# Nanobody substitutions against ribosome-binding factor A

The target was bacterial ribosome-binding factor A: MATTRQRRVAELLKQEISQILQREVSDPRVGFATVTGVEVTSDLREARVFVSVLGDQQQAEQSLAALQRAAGYVRSLLGRRVDLRVTPTLTFALDRSLELGSRVVDLIEQLEEEEDVGSGTRPAPGAEEEA

The starting nanobody, numbered sequentially along its chain, was: EVQLVESGGGQVETGGSLRLSCQASGSTDNIRLMAWFRQRPGKEREFVATIQISNGYATYGSSVKGRFTISRDNAKSTVYLQMNSLKPEDTAVYYCYAQRGNKPSWGQGTQVTVSS

Computed backbone of the complex, before any changes:
């Protein structure tokens, strides 16, 4: 489970990397990518950057390759924009959940589901019987 | 929030042309990408074309490349899809898509029907 610090750093990186990709990287293939999430290791030394890419599979693979070739450059810009002791190394990956998410979003719209009930039911065990 | 309104759909003969428009309204100044998707009868929604709003760079699905052209008019917050050499298999509901930051928005769709 990610710590509060990991989640806060991941959100900071998502915002900053998104801006860098939109404003500072000249390869047009990068412009079809959208940062959808970031995960960082517990020591904050490595970050996995998830992207979705508009286009067919070939476009997605070309965009991913361009992103990975630019990873060092993006990391250097990131280091100038964030106040971290160590700037994490970056690895880009396609966000496969967004491809499935188009189908899930359509289903959710029909069902109007809320996840508040089922997700909270790993009870802090029956031994804690106060409520 | 971004609202998208498509127009320009209709019926046309095989070999004909149509031009679709999608006008964005609301919080449009952060739109980075706009796109067209389509849903053919009995099929899932599929990618047609997309354009980067800042630089006009575009890419296309393989089934429409060479026949369709996406373009933009940033002053009107509008993108167009010029569809030439239309075929019966291009018959679909065409949806406009916009990416504002990480938030997608979809239009209601416009019907294109290509008769043989």
């Amino acid at each position: 489970m990610a710590t509060t610090r990991q989640r806060r750093v991941a959100e900071l990186l998502k915002q900053e990397i998104s801006q860098i990709l939109q404003r500072e990287v000249s390869d047009p293939r990068v412009g079809f990518a959208t940062v959808t999430g970031v995960e960082v290791t517990s020591d904050l030394r490595e970050a996995r950057v998830f992207v979705s890419v508009l286009g067919d599979q070939q476009q997605a693979e070309q965009s991913l390759a361009a992103l990975q070739r630019a990873a060092g450059y993006v990391r250097s810009l990131l280091g100038r924009r964030v106040d971290l002791r160590v700037t994490p190394t970056l690895t880009f990956a396609l966000d496969r959940s967004l491809e499935l998410g188009s189908r899930v979003v359509d289903l959710i719209e029909q069902l109007e589901e809320e996840e508040d009930v089922g997700s909270g039911t790993r009870p802090a065990p029956g031994a804690e019987e106060e409520a | 929030e971004v609202q998208l309104v498509e127009s320009g759909g209709g019926q046309v003969e095989t070999g004909g042309s149509l031009r679709l428009s999608c006008q964005a309204s609301g919080s449009t100044d952060n739109i980075r990408l706009m796109a067209w998707f389509r849903q053919r009868p009995g099929k899932e929604r599929e990618f047609v074309a997309t354009i980067q709003i800042s630089n006009g760079y575009a890419t296309y699905g393989s089934s429409v490349k060479g026949r369709f052209t996406i373009s933009r008019d940033n002053a009107k917050s509008t993108v167009y899809l010029q569809m030439n050499s239309l075929k019966p298999e291009d018959t679909a509901v065409y949806y406009c898509y916009a990416q504002r930051g990480n938030k997608p928005s979809w239009g209601q769709g416009t019907q294109v029907t290509v008769s043989s």

All structures and binding outcomes described here were predicted by computation, not measured.

Round 1. With the starting nanobody as the template, p.Gln52Trp gave a large predicted loss. In CDR2, Gln52 had hydrogen-bonded to the backbone of target Pro28 and rested against target Gly31 and Phe32. The variant could not be placed reliably. An indole was probably too bulky so close to the target's main chain, and a poor replacement for the amide.

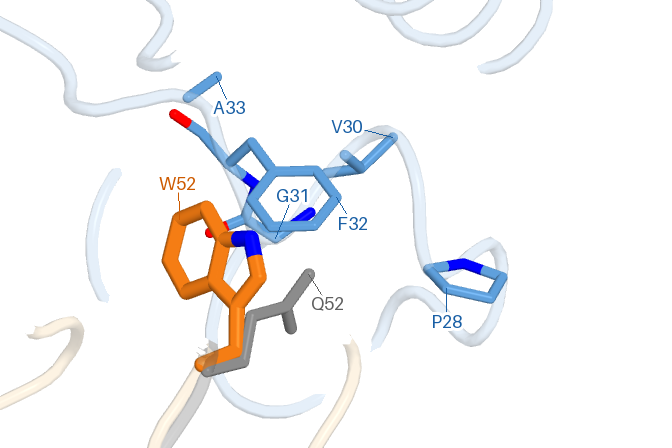
Close-up of p.Gln52Trp laid onto the template's pose, with the old side chain gray, the new one orange and target residues, including Pro28, Gly31 and Phe32, blue. Each close-up shows one of several predicted models, with close polar atoms joined by dashes; only those that persist from model to model count as bonds in the text.

Round 2. The CDR1 substitution p.Arg32His was predicted to destabilize the complex. Arg32 had lain against target Gln22 while hydrogen-bonding to target Thr34 and the backbone of Gly31 and Ala33. Histidine kept only the Gln22 contact, and the binder shifted, presumably because the shorter side chain could not reach the guanidinium group's partners.

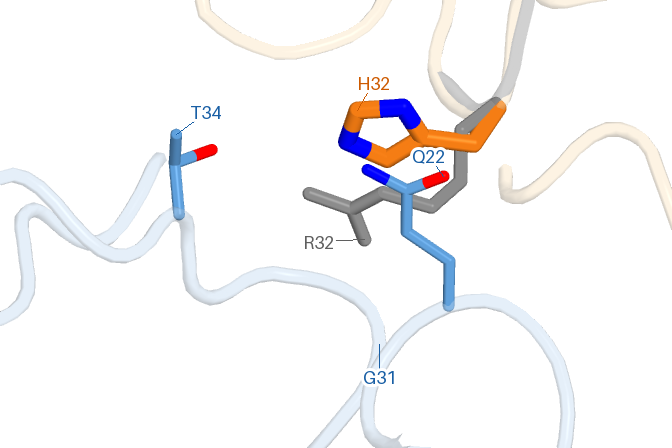
The p.Arg32His site with target Gln22, Gly31 and Thr34, the old binder laid onto the new pose.

Round 3. For p.Arg32Gln, the predicted effect was also negative. Glutamine likewise touched target Gln22 but made none of arginine's hydrogen bonds. In the altered pose, binder Phe47 picked up target Leu54, which did not compensate. Being polar and flexible was apparently not enough here.

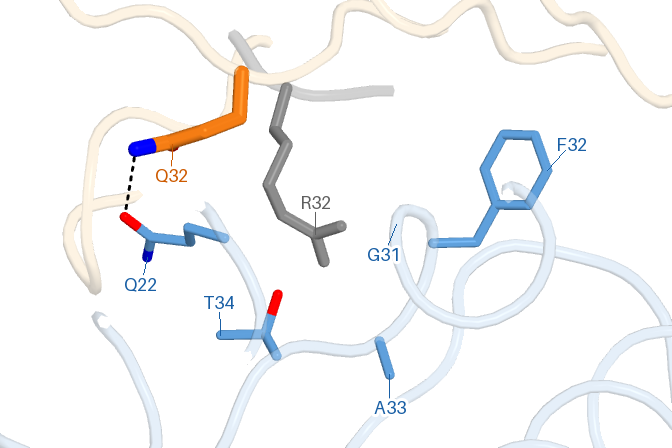
The p.Arg32Gln site beside target Gln22 and the stretch from Gly31 to Thr34.

Round 4. Next door in CDR1, p.Leu33Tyr produced a predicted loss. Like leucine, tyrosine sat against target Phe32 and Leu54, but the binder moved: its Tyr57 met target Arg29, while its Tyr97 left target Leu54. The larger ring may have disturbed the fit around this hydrophobic patch.

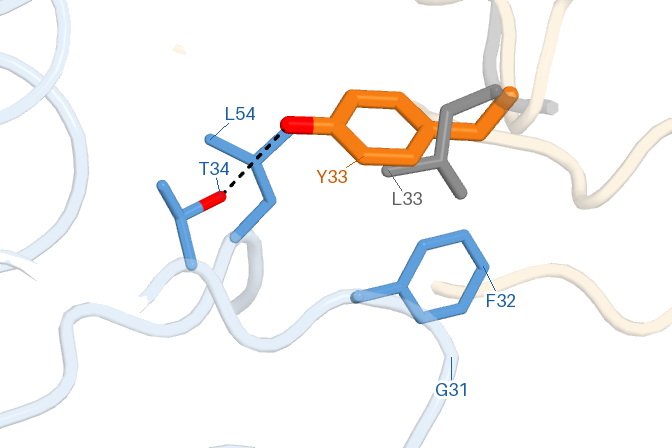
View of p.Leu33Tyr near target Phe32 and Leu54, with the old binder superposed on the new pose.

Round 5. Together, p.Arg32Leu + p.Gln52Leu were predicted to destabilize the complex severely. No dependable binding mode emerged. Leucine side chains cannot supply the hydrogen bonds that both original residues had made to the target's backbone, a plausible cause, although the damage could not be divided between the substitutions.

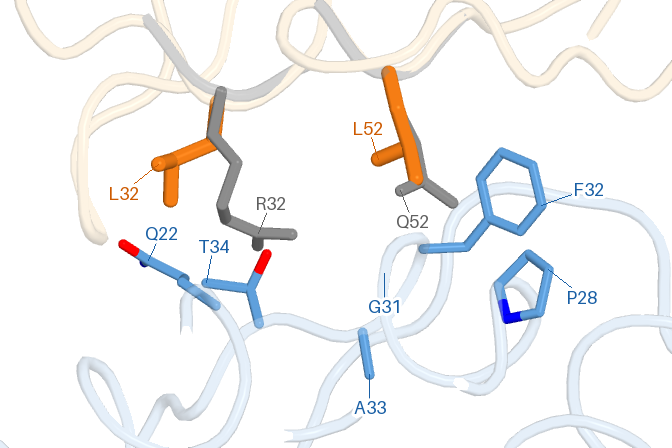
The pair p.Arg32Leu + p.Gln52Leu on the template's pose, with target Gln22, Pro28 and Gly31 to Thr34.

Round 6. Within CDR2, p.Gln52Leu + p.Tyr57Val brought a large predicted loss. Both original residues had engaged target Pro28, Gln52 through a hydrogen bond and Tyr57 through packing, and without them the binder's position was uncertain. Every variant lacking Gln52 had now fared very badly, suggesting that its amide mattered, though the small valine may have contributed here.

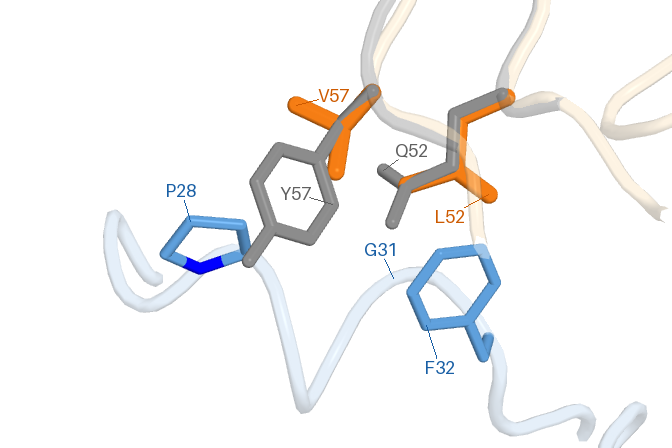
The pair p.Gln52Leu + p.Tyr57Val on the template's pose, beside target Pro28, Gly31 and Phe32.

Round 7. The predicted effect of p.Thr59Asp + p.Tyr97Ser was strongly negative. Thr59 in CDR2 had touched target Phe32 and hydrogen-bonded to target Gln59, while Tyr97 in CDR3 had covered target Leu54. The variant yielded no trustworthy model. A carboxylate beside a hydrophobic ring, the removal of aromatic packing, or both could have been responsible.

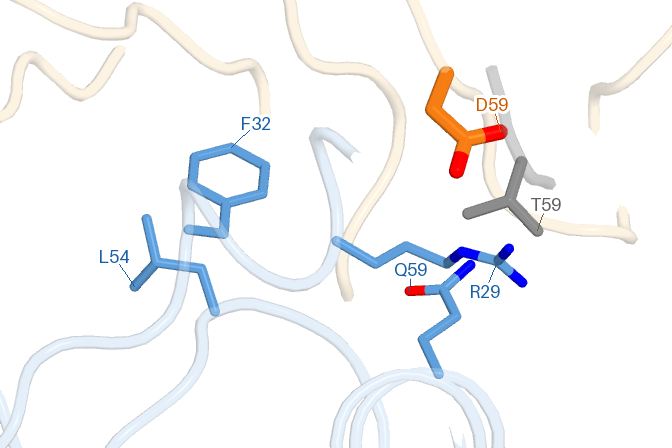
The p.Thr59Asp site with target Arg29, Phe32, Leu54 and Gln59.

Round 8. In CDR2, p.Tyr57Trp gave a predicted gain, and this variant became the template. Tyrosine had contacted target Pro28 alone, whereas tryptophan also reached target Phe32. As the pose adjusted, binder Lys65 formed a salt bridge with target Asp56, and binder Asn102 a hydrogen bond with target Ser18. The benefit may have come from these distant contacts as well as from the broader ring.

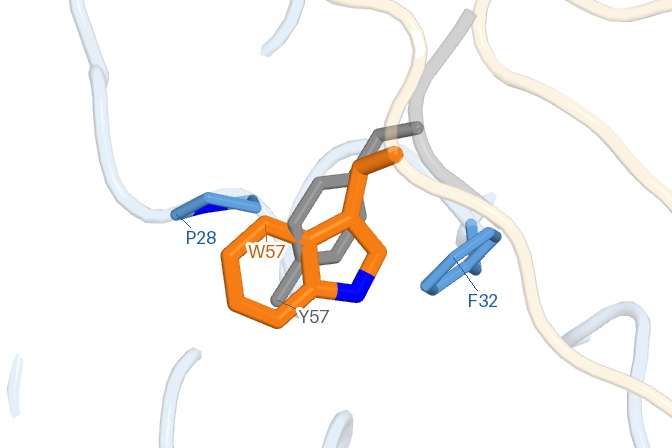
Close-up of p.Tyr57Trp with target Pro28 and Phe32.

Round 9. On the new template, p.Arg32Asn was predicted to destabilize the complex greatly. Arginine's packing against target Gln22 and hydrogen bonds to target Gly31, Ala33 and Thr34 gave way to a binder with no well-defined placement. Asparagine, like histidine and glutamine, probably lacked the reach and the array of donors that this site favored.

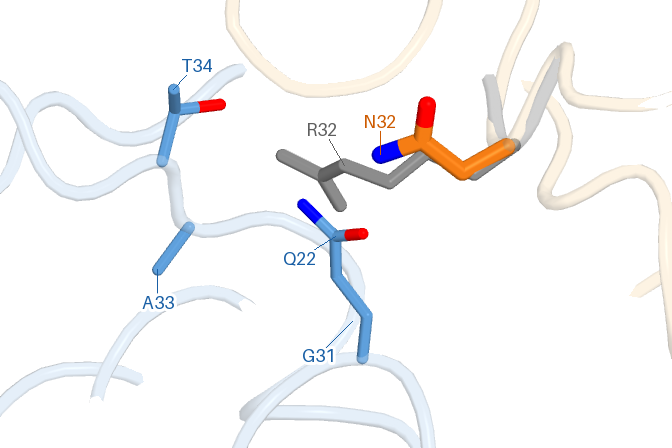
View of p.Arg32Asn on the template's pose, with target Gln22, Gly31, Ala33 and Thr34.

Round 10. With p.Trp57Ser came a predicted loss. Serine only grazed target Pro28 and Phe32, where the indole had made solid contact, and the repositioned binder lost the hydrogen bond from its Asn102 to target Ser18. Proline packs well against aromatic faces, which a small hydroxyl side chain presumably could not replace.

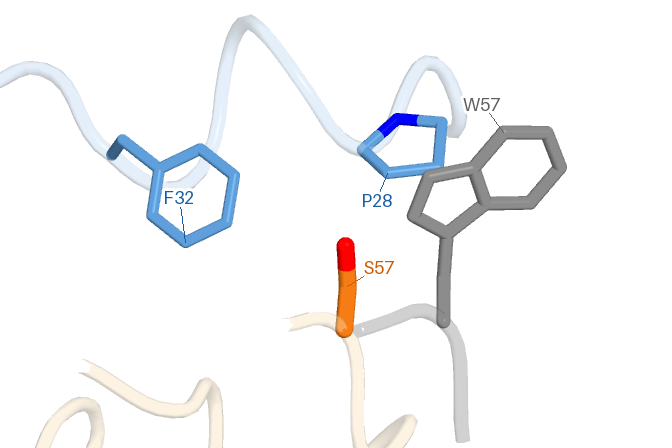
The p.Trp57Ser site next to target Pro28 and Phe32.

Round 11. Combining p.Leu33Ile + p.Gly101His had a negative predicted effect. In this template Leu33 lightly touched target Gly31, Phe32 and Leu54, and Gly101 in CDR3 brushed target Gln22. After a shift in pose, isoleucine settled against Phe32, while histidine found no consistent partner. Branching near the backbone or the loss of glycine's flexibility might have mattered, but the contacts gave no clear explanation.

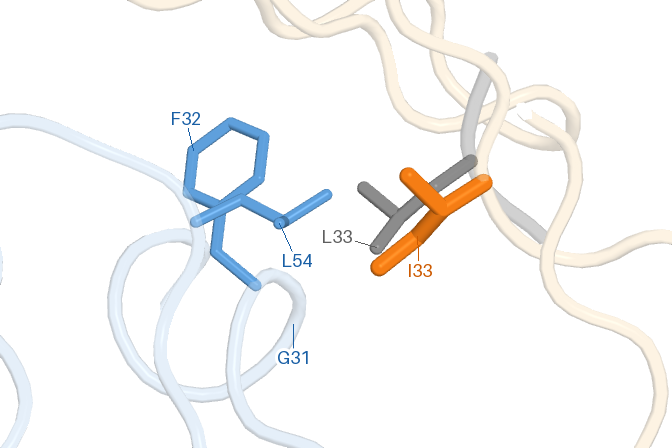
The p.Leu33Ile site with target Gly31, Phe32 and Leu54.

Round 12. The pairing p.Leu33Ile + p.Asn102Arg led to a large predicted loss. The pose changed, with Ile33 now against target Phe32 and Leu54. In CDR3, Asn102 had touched target Thr34 and hydrogen-bonded to target Ser18 and the backbone of Val35. Arginine gave up these contacts and came close to target Lys14. Lost hydrogen bonds and repulsion between positive charges were likely costs, although neither substitution was tested alone.

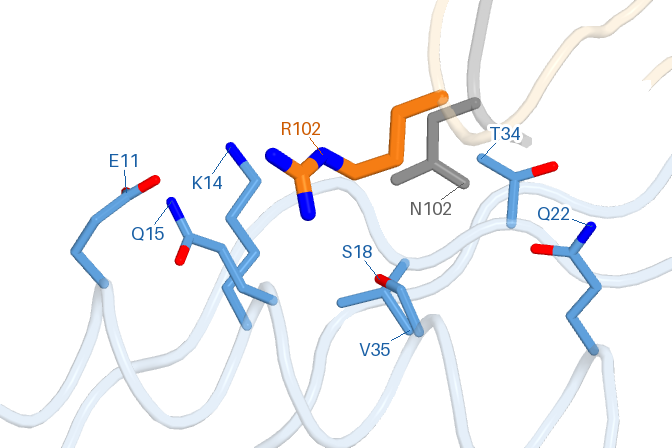
The p.Asn102Arg site among target Lys14, Ser18, Gln22, Thr34 and Val35.

Round 13. By itself, p.Leu33Phe was predicted to destabilize the complex. The ring met target Phe32 and Leu54 more fully than leucine had, but the binder moved, separating its Lys65 from target Asp56 and its Tyr97 from target Leu54. Tyrosine had cost the same Tyr97 contact in round 4, so an aromatic residue here seemed to fit at the expense of other contacts.

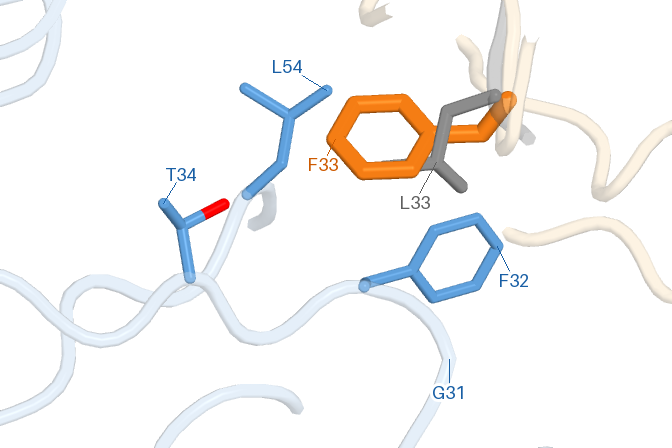
View of p.Leu33Phe near target Phe32 and Leu54, with the old binder laid onto the new pose.

Round 14. For p.Tyr97Ser alone, the predicted loss was large. With the ring that had leaned on target Leu54 removed, no convincing complex was obtained, suggesting that this packing was central. The substitution could therefore have been enough to explain round 7, leaving the effect of aspartate at binder position 59 unknown.

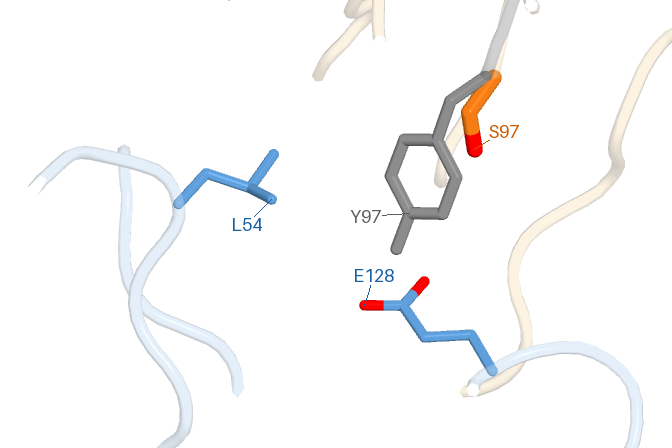
View of p.Tyr97Ser on the template's pose, with target Leu54 and Glu128.

Round 15. The CDR3 substitution p.Gln99Ile was predicted to stabilize the complex and was carried forward alongside Trp57. Glutamine had packed against and hydrogen-bonded to target Thr34, whereas isoleucine, in a shifted pose, made only glancing contact with target Thr34 and Leu54. These contacts did not explain the result. A nonpolar side chain may simply have been easier to bury beside the hydrophobic patch.

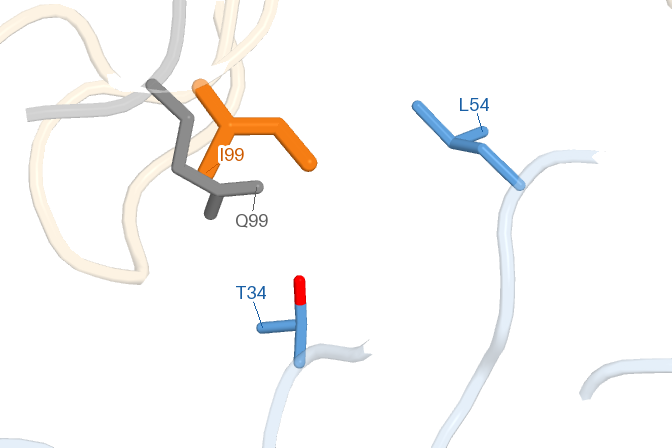
Close-up of p.Gln99Ile with target Thr34 and Leu54.

Round 16. For p.Trp57Tyr + p.Thr59Arg, the predicted effect was positive, and both entered the template. Trp57 had by then been packing against target Pro28 only, and tyrosine did the same. Arg59 kept threonine's packing against target Phe32 and Gln59, and hydrogen-bonded to target Ser63 and the backbone of target Leu54 and Gln59. With the change in pose, binder Tyr60 gained a backbone hydrogen bond to target Gln59. Arginine's reach offered a plausible explanation, but the substitutions were not separated on this template.

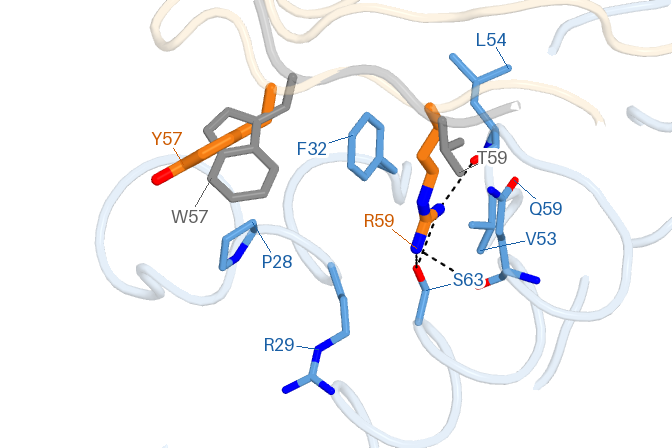
The pair p.Trp57Tyr + p.Thr59Arg with target Pro28, Phe32, Leu54, Gln59 and Ser63.

The best design overall came from round 16. Since position 57 had returned to tyrosine, it differed from the start only by p.Thr59Arg + p.Gln99Ile, yet it showed a large predicted gain and a confidently modelled interface.

Its sequence was: EVQLVESGGGQVETGGSLRLSCQASGSTDNIRLMAWFRQRPGKEREFVATIQISNGYARYGSSVKGRFTISRDNAKSTVYLQMNSLKPEDTAVYYCYAIRGNKPSWGQGTQVTVSS

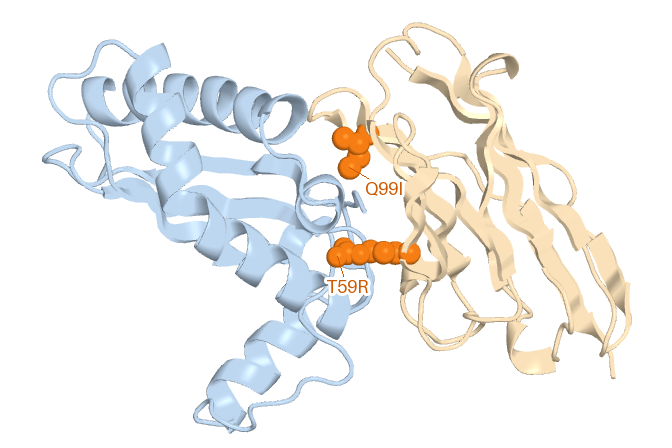
The whole final complex, with the target pale blue, the binder pale orange and the side chains from p.Thr59Arg + p.Gln99Ile as orange spheres.

Overall, the predictions favored a binder that covered target Phe32 and Leu54 with nonpolar surface and surrounded them with hydrogen bonds, often to the target's backbone. Binder Leu33, Phe37, Phe47, Thr50 and Tyr97 supplied the cover, with leucine preferred at 33 and the aromatic ring retained at 97. Binder position 57 favored an aromatic face against target Pro28, and position 99 favored isoleucine over glutamine. The binder's polar contacts came from long arginines at 32 and 59 and neutral amides at 52 and 102, although the evidence at 59 and 102 rested on paired substitutions. The predictions argued against shortening binder Arg32, replacing Gln52 with a hydrophobic residue, putting a ring at 33 or trimming 57 or 97 to serine, and, more tentatively, against bringing a positive charge near target Lys14.